Fitting an antibody to a surface of enoyl-CoA hydratase

How does a binder grip a surface that is partly oily and partly charged? Nonpolar side chains gain from being covered, while charged ones resist losing their water unless a partner replaces it. This site on enoyl-CoA hydratase from Paracoccus has both kinds, with prolines and leucines lying among acidic and basic residues.

The target sequence: MNRTRAGLMIAVLILAACRFPTDPDHTAQSVEGGTLKVGALTPLETTDRTAVERIAAAFDADLRIIENDPHRLFAMLEEGSVQIVAGNIPEDTPFKSSVALTDPIGDLRLSGETKQRVLAVKQGENAFLIRVNRALARSAHE

The starting antibody Fv: VH: QVQLVQSGAEVKKPGASVKVSCKASGYTFDDDSTSWVRQAPGQGLEWMGVIITGRTPKYAQKLQGRVTMTTDTSTSTAYMELRSLRSDDTAVYYCARPEEPGKIVWGQGTTVTVSS VL: DIQMTQSPSSLSASVGDRVTITCRASEDVFYYLSWYQQKPGKAPKLLIYATSYLATGVPSRFSGSGSGTDFTLTISSLQPEDFATYYCQQLNALYTFGQGTKLEIK

In silico complex, binder last:
Amino acid sequence: MNRTRAGLMIAVLILAACRFPTDPDHTAQSVEGGTLKVGALTPLETTDRTAVERIAAAFDADLRIIENDPHRLFAMLEEGSVQIVAGNIPEDTPFKSSVALTDPIGDLRLSGETKQRVLAVKQGENAFLIRVNRALARSAHE
Amino acid sequence: QVQLVQSGAEVKKPGASVKVSCKASGYTFDDDSTSWVRQAPGQGLEWMGVIITGRTPKYAQKLQGRVTMTTDTSTSTAYMELRSLRSDDTAVYYCARPEEPGKIVWGQGTTVTVSS
Amino acid sequence: DIQMTQSPSSLSASVGDRVTITCRASEDVFYYLSWYQQKPGKAPKLLIYATSYLATGVPSRFSGSGSGTDFTLTISSLQPEDFATYYCQQLNALYTFGQGTKLEIK
Repeated sequence: MNRTRAGLMIAVLILAACRFPTDPDHTAQSVEGGTLKVGALTPLETTDRTAVERIAAAFDADLRIIENDPHRLFAMLEEGSVQIVAGNIPEDTPFKSSVALTDPIGDLRLSGETKQRVLAVKQGENAFLIRVNRALARSAHE
Repeated sequence: QVQLVQSGAEVKKPGASVKVSCKASGYTFDDDSTSWVRQAPGQGLEWMGVIITGRTPKYAQKLQGRVTMTTDTSTSTAYMELRSLRSDDTAVYYCARPEEPGKIVWGQGTTVTVSS
Repeated sequence: DIQMTQSPSSLSASVGDRVTITCRASEDVFYYLSWYQQKPGKAPKLLIYATSYLATGVPSRFSGSGSGTDFTLTISSLQPEDFATYYCQQLNALYTFGQGTKLEIK
């Protein structure tokens, strides 16, 4: 009788603990004072480079840029091997359902249209995204 | 310096299989993708597939079911196996890997000849 | 699979000419397009990646432009070593090549 009630209480507490969201990969903690790895889909133009440099500065992190093909870079983002993917990403990117997008960092001309330029981060790293967007808001005042 | 060294030329009969190796030297194999590309005599380049170490390969639709791409990280070697060979599989087979921004390393090519 | 169509399939030109080769994708490939040069008996050589960026060691007479579905490779002043076959490749999905453009001496 006591073991059955104790077992139920333990199971309930475990489920309640699992309902409090945290960043699954703890990206903000891992980048703080360490290395910010950015996957670059293109050589970074000024707008993209300035944005990732300001994010790295906000985390007091060394910036490391890794260029590769799109499928490899988004696989690295999903794995956590890079924390940001950058390089001429429009807000309507074909990857938008599998990543989290930052606030716009500028304009992008694509196929004769002007679109919002964004960066991509891993879905579920919400505290990291909030800090990234905060750093980007500072760059908007300059 | 990164080099990709492929296995030697092969002569096969229709219905056989061929397995081409691609050994990398000069950096770790476990972080990169390997693409396989073939070229029949007098024809253009044909993308066959790509494998990223530790992930499921992606293959060109026309080769689905006949091709298997694998890696061996202990030897830094990628493999491409093509089964149920036909005469129109006669080609030079290349492996290719990105090395750094703006640079792709290609293997020397492996000639596979399918004839009776 | 995304189909890549090059135009023209072949052309003849003289040293010093300006040459333009086009590549059209059946679907939007954004900026994910590369250009390669291939000479007989050799592996392909990367010329341009991400639409417009020169690969390591490629001369500045080569340039690329475009986005979405329409892309262009330009050689501003043709040199003897530029007579080759040129391929585009999209890297948005499954990395398909164009059929190639053979550039011959006139």

A model predicts every structure and binding outcome here, and none is measured. H: and L: mark the antibody's heavy and light chains, each numbered sequentially, and residues without a prefix belong to the target. Each mutant is compared with the parent, the best design up to that point.

1. L:Phe30, in CDR-L1, rests against Pro90, Pro94 and Leu110. Does L:Phe30Leu favour binding or disfavour it? It favours it, by the prediction, and the mutant becomes the parent. Leucine keeps Pro90 and Leu110 but leaves Pro94. Nearby, L:Tyr32 gains contact with Thr42 and a hydrogen bond to the Gly87 backbone, while H:Lys58 loses its hydrogen bond to His71. A smaller nonpolar side chain may let the loop settle closer.

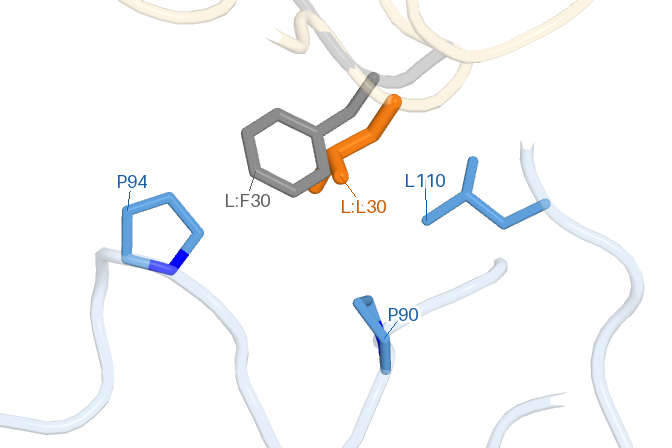
L:Phe30Leu beside Pro90, Pro94 and Leu110, with the old side chain gray, the new one orange and target residues blue. Here and below, any dashes link polar atoms that lie close in one sampled model; the text goes by what most predictions agree on, which may be fewer bonds.

2. L:Leu91, in CDR-L3, sits against Pro70. Would L:Leu91Phe hurt how this binder sticks to the target? Yes, it is predicted to hurt badly, so leucine stays. The model cannot place the mutant reliably, leaving no new contacts to read. Perhaps the space beside Pro70 is too tight for a rigid ring.

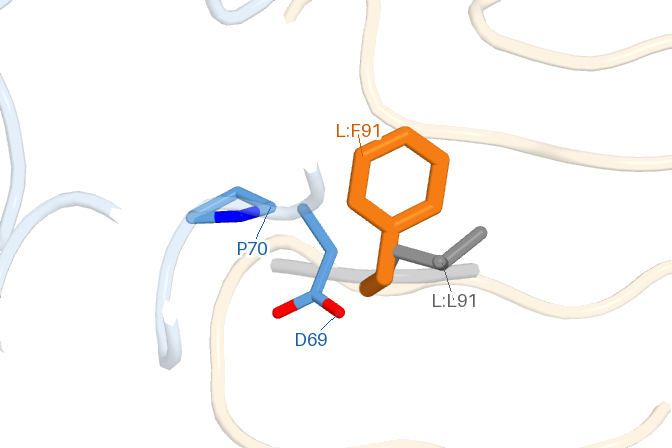
L:Leu91Phe with Asp69 and Pro70.

3. H:Arg55, in CDR-H2, touches Ala75 and forms salt bridges with Glu78 and Glu79. If H:Arg55His were built, would it beat the parent? Probably not; they should be about even, and the parent stands. Histidine keeps Ala75 and hydrogen-bonds to Glu79. The lost salt bridges may be worth little, as is common where water competes for the charges.

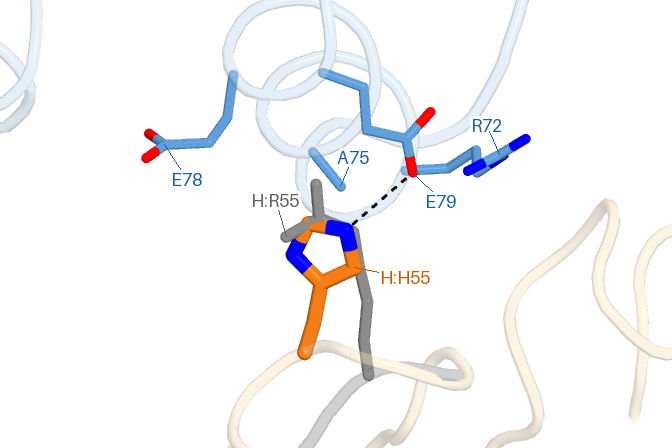
H:Arg55His with Arg72, Ala75, Glu78 and Glu79.

4. H:Glu100, in CDR-H3, has no lasting hold on the target. L:Tyr32, in CDR-L1, touches Leu41, Thr42 and Pro70 and hydrogen-bonds to the Gly87 backbone. Do H:Glu100Ile and L:Tyr32Leu together favour binding or disfavour it? They are predicted to favour it, and both pass into the new parent. H:Ile100 finds no stable partner either, while L:Leu32 keeps only Leu41 and Pro70. L:Leu30 leaves Leu110, and L:Tyr95 lies less closely against Asp69. Leucine may suit its nonpolar neighbours, or shedding a charge may help, but the two effects cannot be separated.

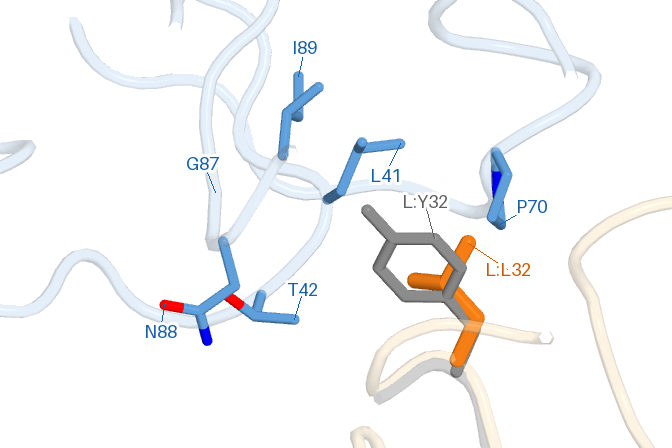
L:Tyr32Leu among Leu41, Thr42, Pro70, Gly87, Asn88 and Ile89.

5. L:Tyr49, a framework residue, lies against Pro43. Would L:Tyr49Leu weaken the binder's hold? Yes, the predicted loss is large, and the mutation is dropped. No dependable arrangement of the complex emerges. Aromatic faces pair well with proline rings, and a branched side chain may be a poor substitute.

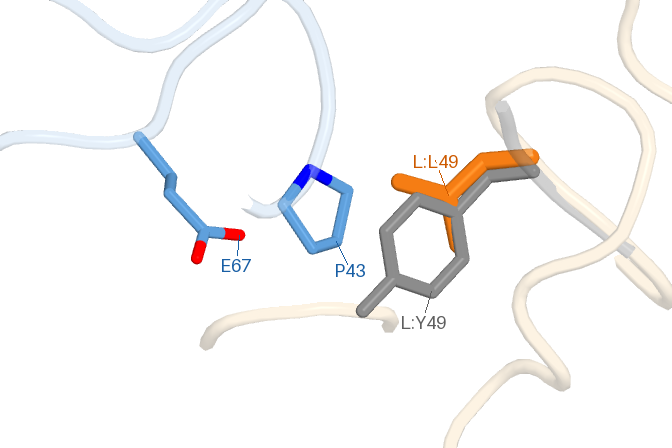
L:Tyr49Leu overlaid on the parent's pose, with Pro43 and Glu67.

6. Suppose L:Tyr49Glu replaces that same ring on Pro43. Would this mutant outdo the parent? Probably not; it is expected to fall far short, and tyrosine remains. Its position on the target is uncertain. Besides losing the ring, it would plausibly bring a negative charge close to Glu67.

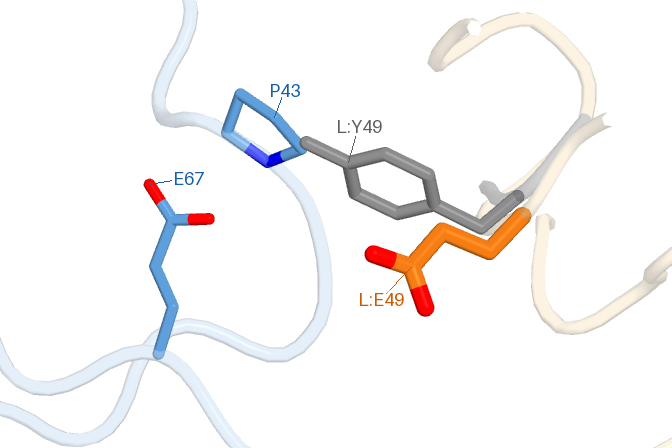
L:Tyr49Glu overlaid on the parent's pose, with Pro43 and Glu67.

7. H:Ile52, in CDR-H2, leans on His71 and Arg72. L:Tyr95, in CDR-L3, hydrogen-bonds to Asp69 and the His71 backbone. Does pairing H:Ile52Ser with L:Tyr95Met favour binding or disfavour it? The prediction strongly disfavours it, and neither is kept. The model finds no convincing complex. Serine offers less nonpolar surface and methionine lacks tyrosine's hydroxyl, so either could be responsible.

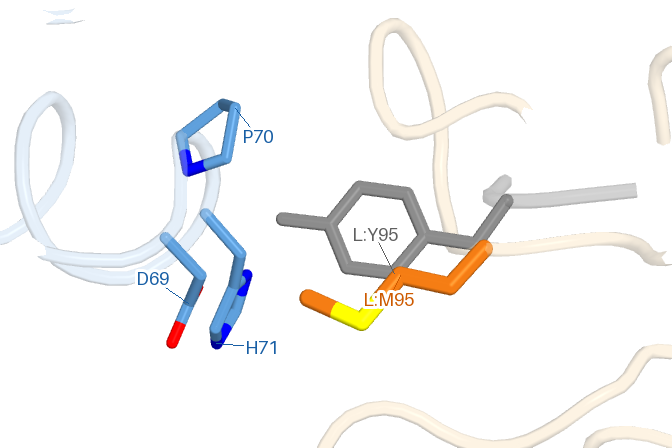
L:Tyr95Met with Asp69, Pro70 and His71.

8. H:Arg55 still meets Ala75, Glu78 and Glu79, while H:Pro98, in CDR-H3, only grazes Asn68 and Asp69. Would H:Arg55Leu with H:Pro98Lys hurt binding? No, likely no real effect, and the parent is retained. Leucine keeps just Ala75, and lysine stays as peripheral as the proline. H:Ser33 loses a hydrogen bond to Asp69, and L:Leu91 loses touch with Pro70. The salt bridges again look dispensable, though the two mutations could offset each other.

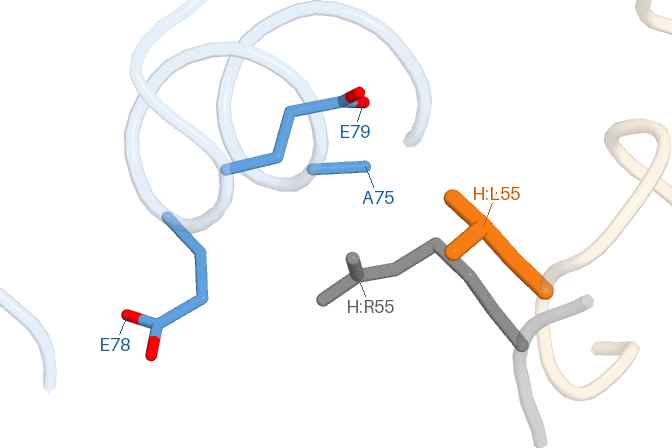
H:Arg55Leu with Ala75, Glu78 and Glu79.

9. L:Tyr53, in CDR-L2, also covers Pro43, and L:Leu91 abuts Pro70. Would a mutant with L:Tyr53Gln and L:Leu91Phe bind better than the parent? Probably not; it is predicted to be far weaker and is set aside. It has no trustworthy placement. Since L:Leu91Phe alone does similar damage in an earlier parent, we learn little about the glutamine.

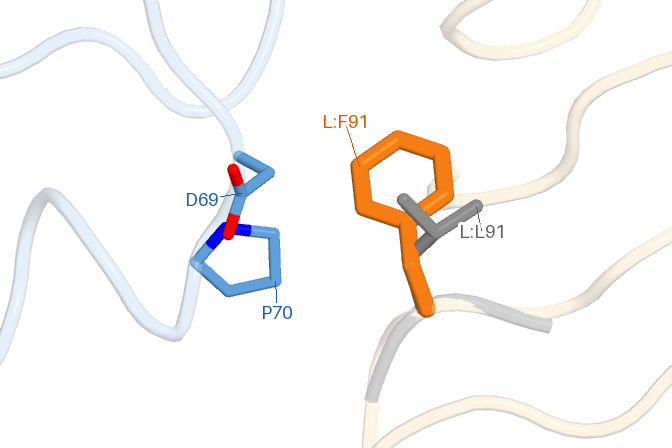
L:Leu91Phe with Asp69 and Pro70.

10. L:Leu30 now nestles against Pro90 and Phe95. Does L:Leu30Thr favour binding or disfavour it? It disfavours it in the model, so leucine is kept. Threonine touches Pro90 and Leu110 but not Phe95, and H:Ile52 slips from His71. With leucine ahead of both phenylalanine and threonine, this spot seems to prefer a nonpolar side chain of medium size.

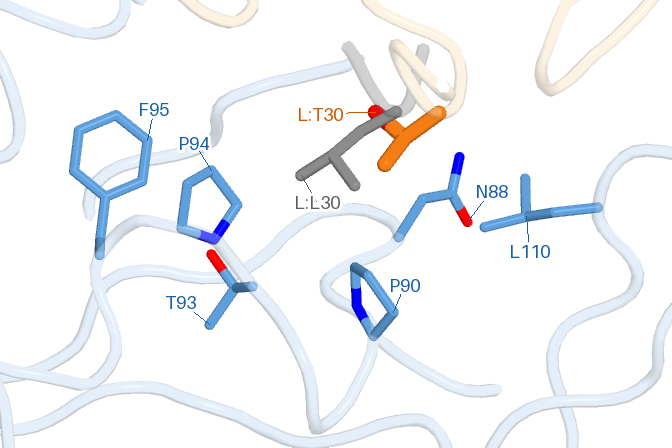
L:Leu30Thr among Asn88, Pro90, Thr93, Pro94, Phe95 and Leu110.

11. Return to L:Tyr49, lying on Pro43. Would L:Tyr49Ser loosen the complex? Yes, it is predicted to, and the parent stays. Serine makes no persistent contact, and L:Leu32 loses Leu41. The missing ring is again the likely cause, though the contacts do not explain why serine costs less than leucine.

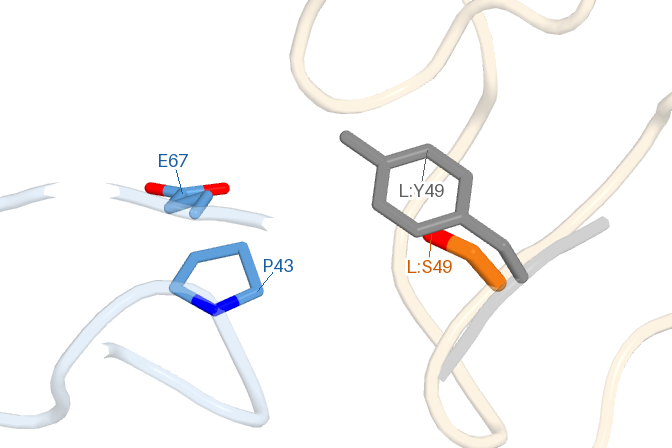
L:Tyr49Ser with Pro43 and Glu67.

12. L:Leu30 touches Pro90 and Phe95, and L:Leu91 touches Pro70. If L:Leu30Tyr and L:Leu91Tyr were combined, would they beat the parent? Probably not; predicted binding falls far behind, and both leucines remain. The model cannot settle on a complex. Crowding would fit the phenylalanine results at both positions, but neither tyrosine is tested alone.

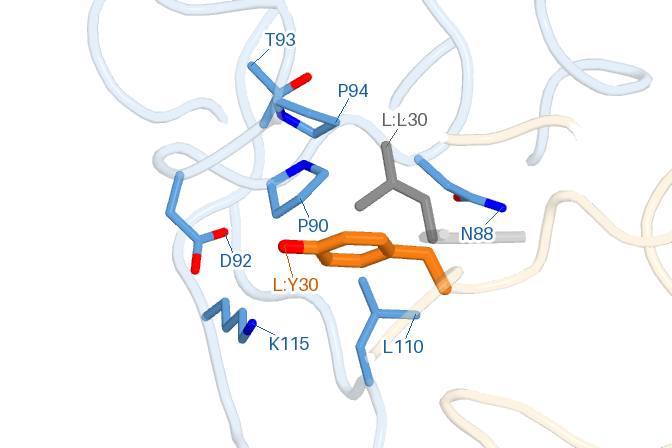
L:Leu30Tyr among Asn88, Pro90, Asp92, Thr93, Pro94, Leu110 and Lys115.

13. H:Pro98 skims Asn68 and Asp69, while L:Leu91 meets Pro70. Do H:Pro98Leu and L:Leu91Phe favour binding or disfavour it? They are computed to disfavour it sharply, and neither goes forward. The binding geometry is unresolved. The phenylalanine could account for this by itself, so the effect of H:Pro98Leu remains unknown.

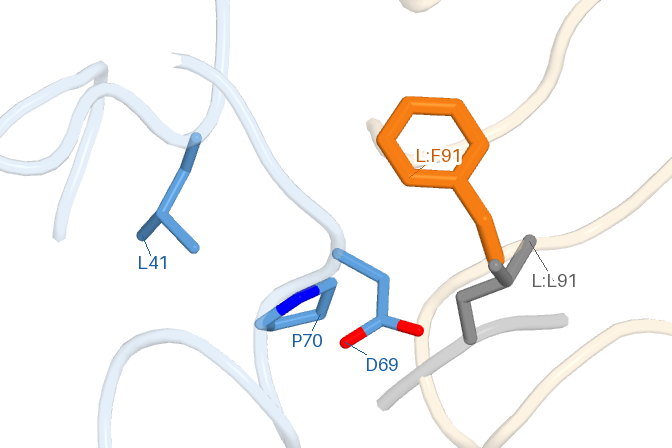
L:Leu91Phe with Leu41, Asp69 and Pro70.

14. L:Asn92, in CDR-L3, only brushes Pro94 and Phe95. Would L:Asn92Val hurt the binder's grip? No, it should help a great deal, and this mutant becomes the parent. Valine sits snugly against both residues. A proline and a phenyl ring offer an amide little to hydrogen-bond with, so a compact hydrocarbon probably covers them at less cost.

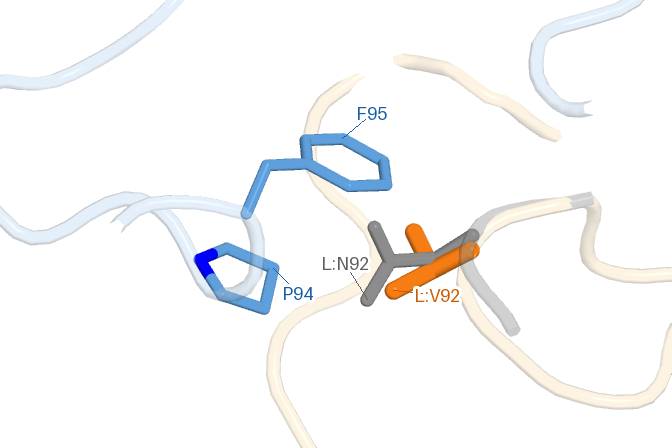
L:Asn92Val with Pro94 and Phe95.

15. In this new parent, L:Tyr49 still rests on Pro43. Would L:Tyr49Glu come out ahead here? Probably not; it is predicted to fall far short, and the parent is unchanged. Again the model gives no reliable placement. The gain at L:Val92 apparently cannot offset exchanging the ring for an acid near Glu67.

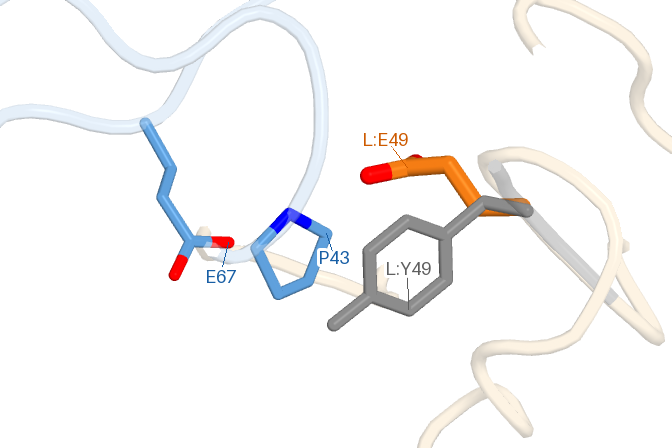
L:Tyr49Glu overlaid on the parent's pose, with Pro43 and Glu67.

The best design carries L:Phe30Leu, H:Glu100Ile, L:Tyr32Leu and L:Asn92Val. It is predicted to bind far better than the starting antibody, with a confidently modelled interface.

Its sequence: VH: QVQLVQSGAEVKKPGASVKVSCKASGYTFDDDSTSWVRQAPGQGLEWMGVIITGRTPKYAQKLQGRVTMTTDTSTSTAYMELRSLRSDDTAVYYCARPEIPGKIVWGQGTTVTVSS VL: DIQMTQSPSSLSASVGDRVTITCRASEDVLYLLSWYQQKPGKAPKLLIYATSYLATGVPSRFSGSGSGTDFTLTISSLQPEDFATYYCQQLVALYTFGQGTKLEIK

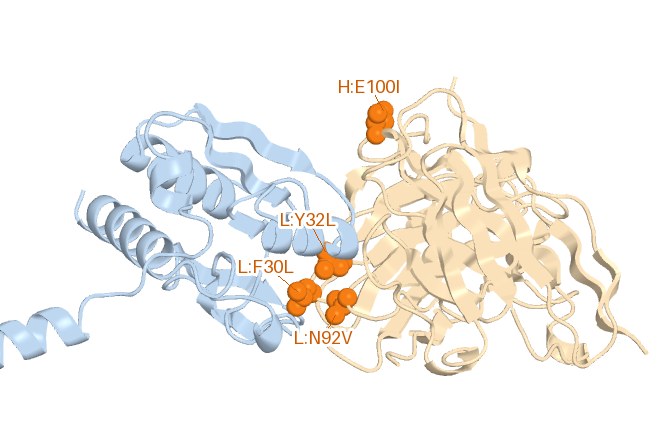
The final complex, with the target pale blue, the binder pale orange and side chains that differ from the start as orange spheres.

What, then, does this target want? The predictions favour small to medium aliphatic side chains over its nonpolar patches: L:Leu30 on Pro90 and Pro94, L:Val92 on Pro94 and Phe95, and L:Leu91 on Pro70. L:Leu32, touching Leu41, Pro70 and Phe95, fits this pattern, though its benefit is seen only alongside H:Ile100. Over Pro43, they favour tyrosine at L:49 above every replacement tried.

Around Asp69, His71 and Arg72, the predictions support keeping the hydrogen-bonding L:Tyr95 and the nonpolar H:Ile52, at least as a pair. L:Tyr31 also holds Asn88, Leu110 and the Arg109 backbone, but its importance is untested. H:55 appears tolerant, with little need for its salt bridges. The choices to avoid, by these predictions, are a ring at L:91, a ring or a small polar side chain at L:30, a return to the amide at L:92, and giving up the tyrosine at L:49.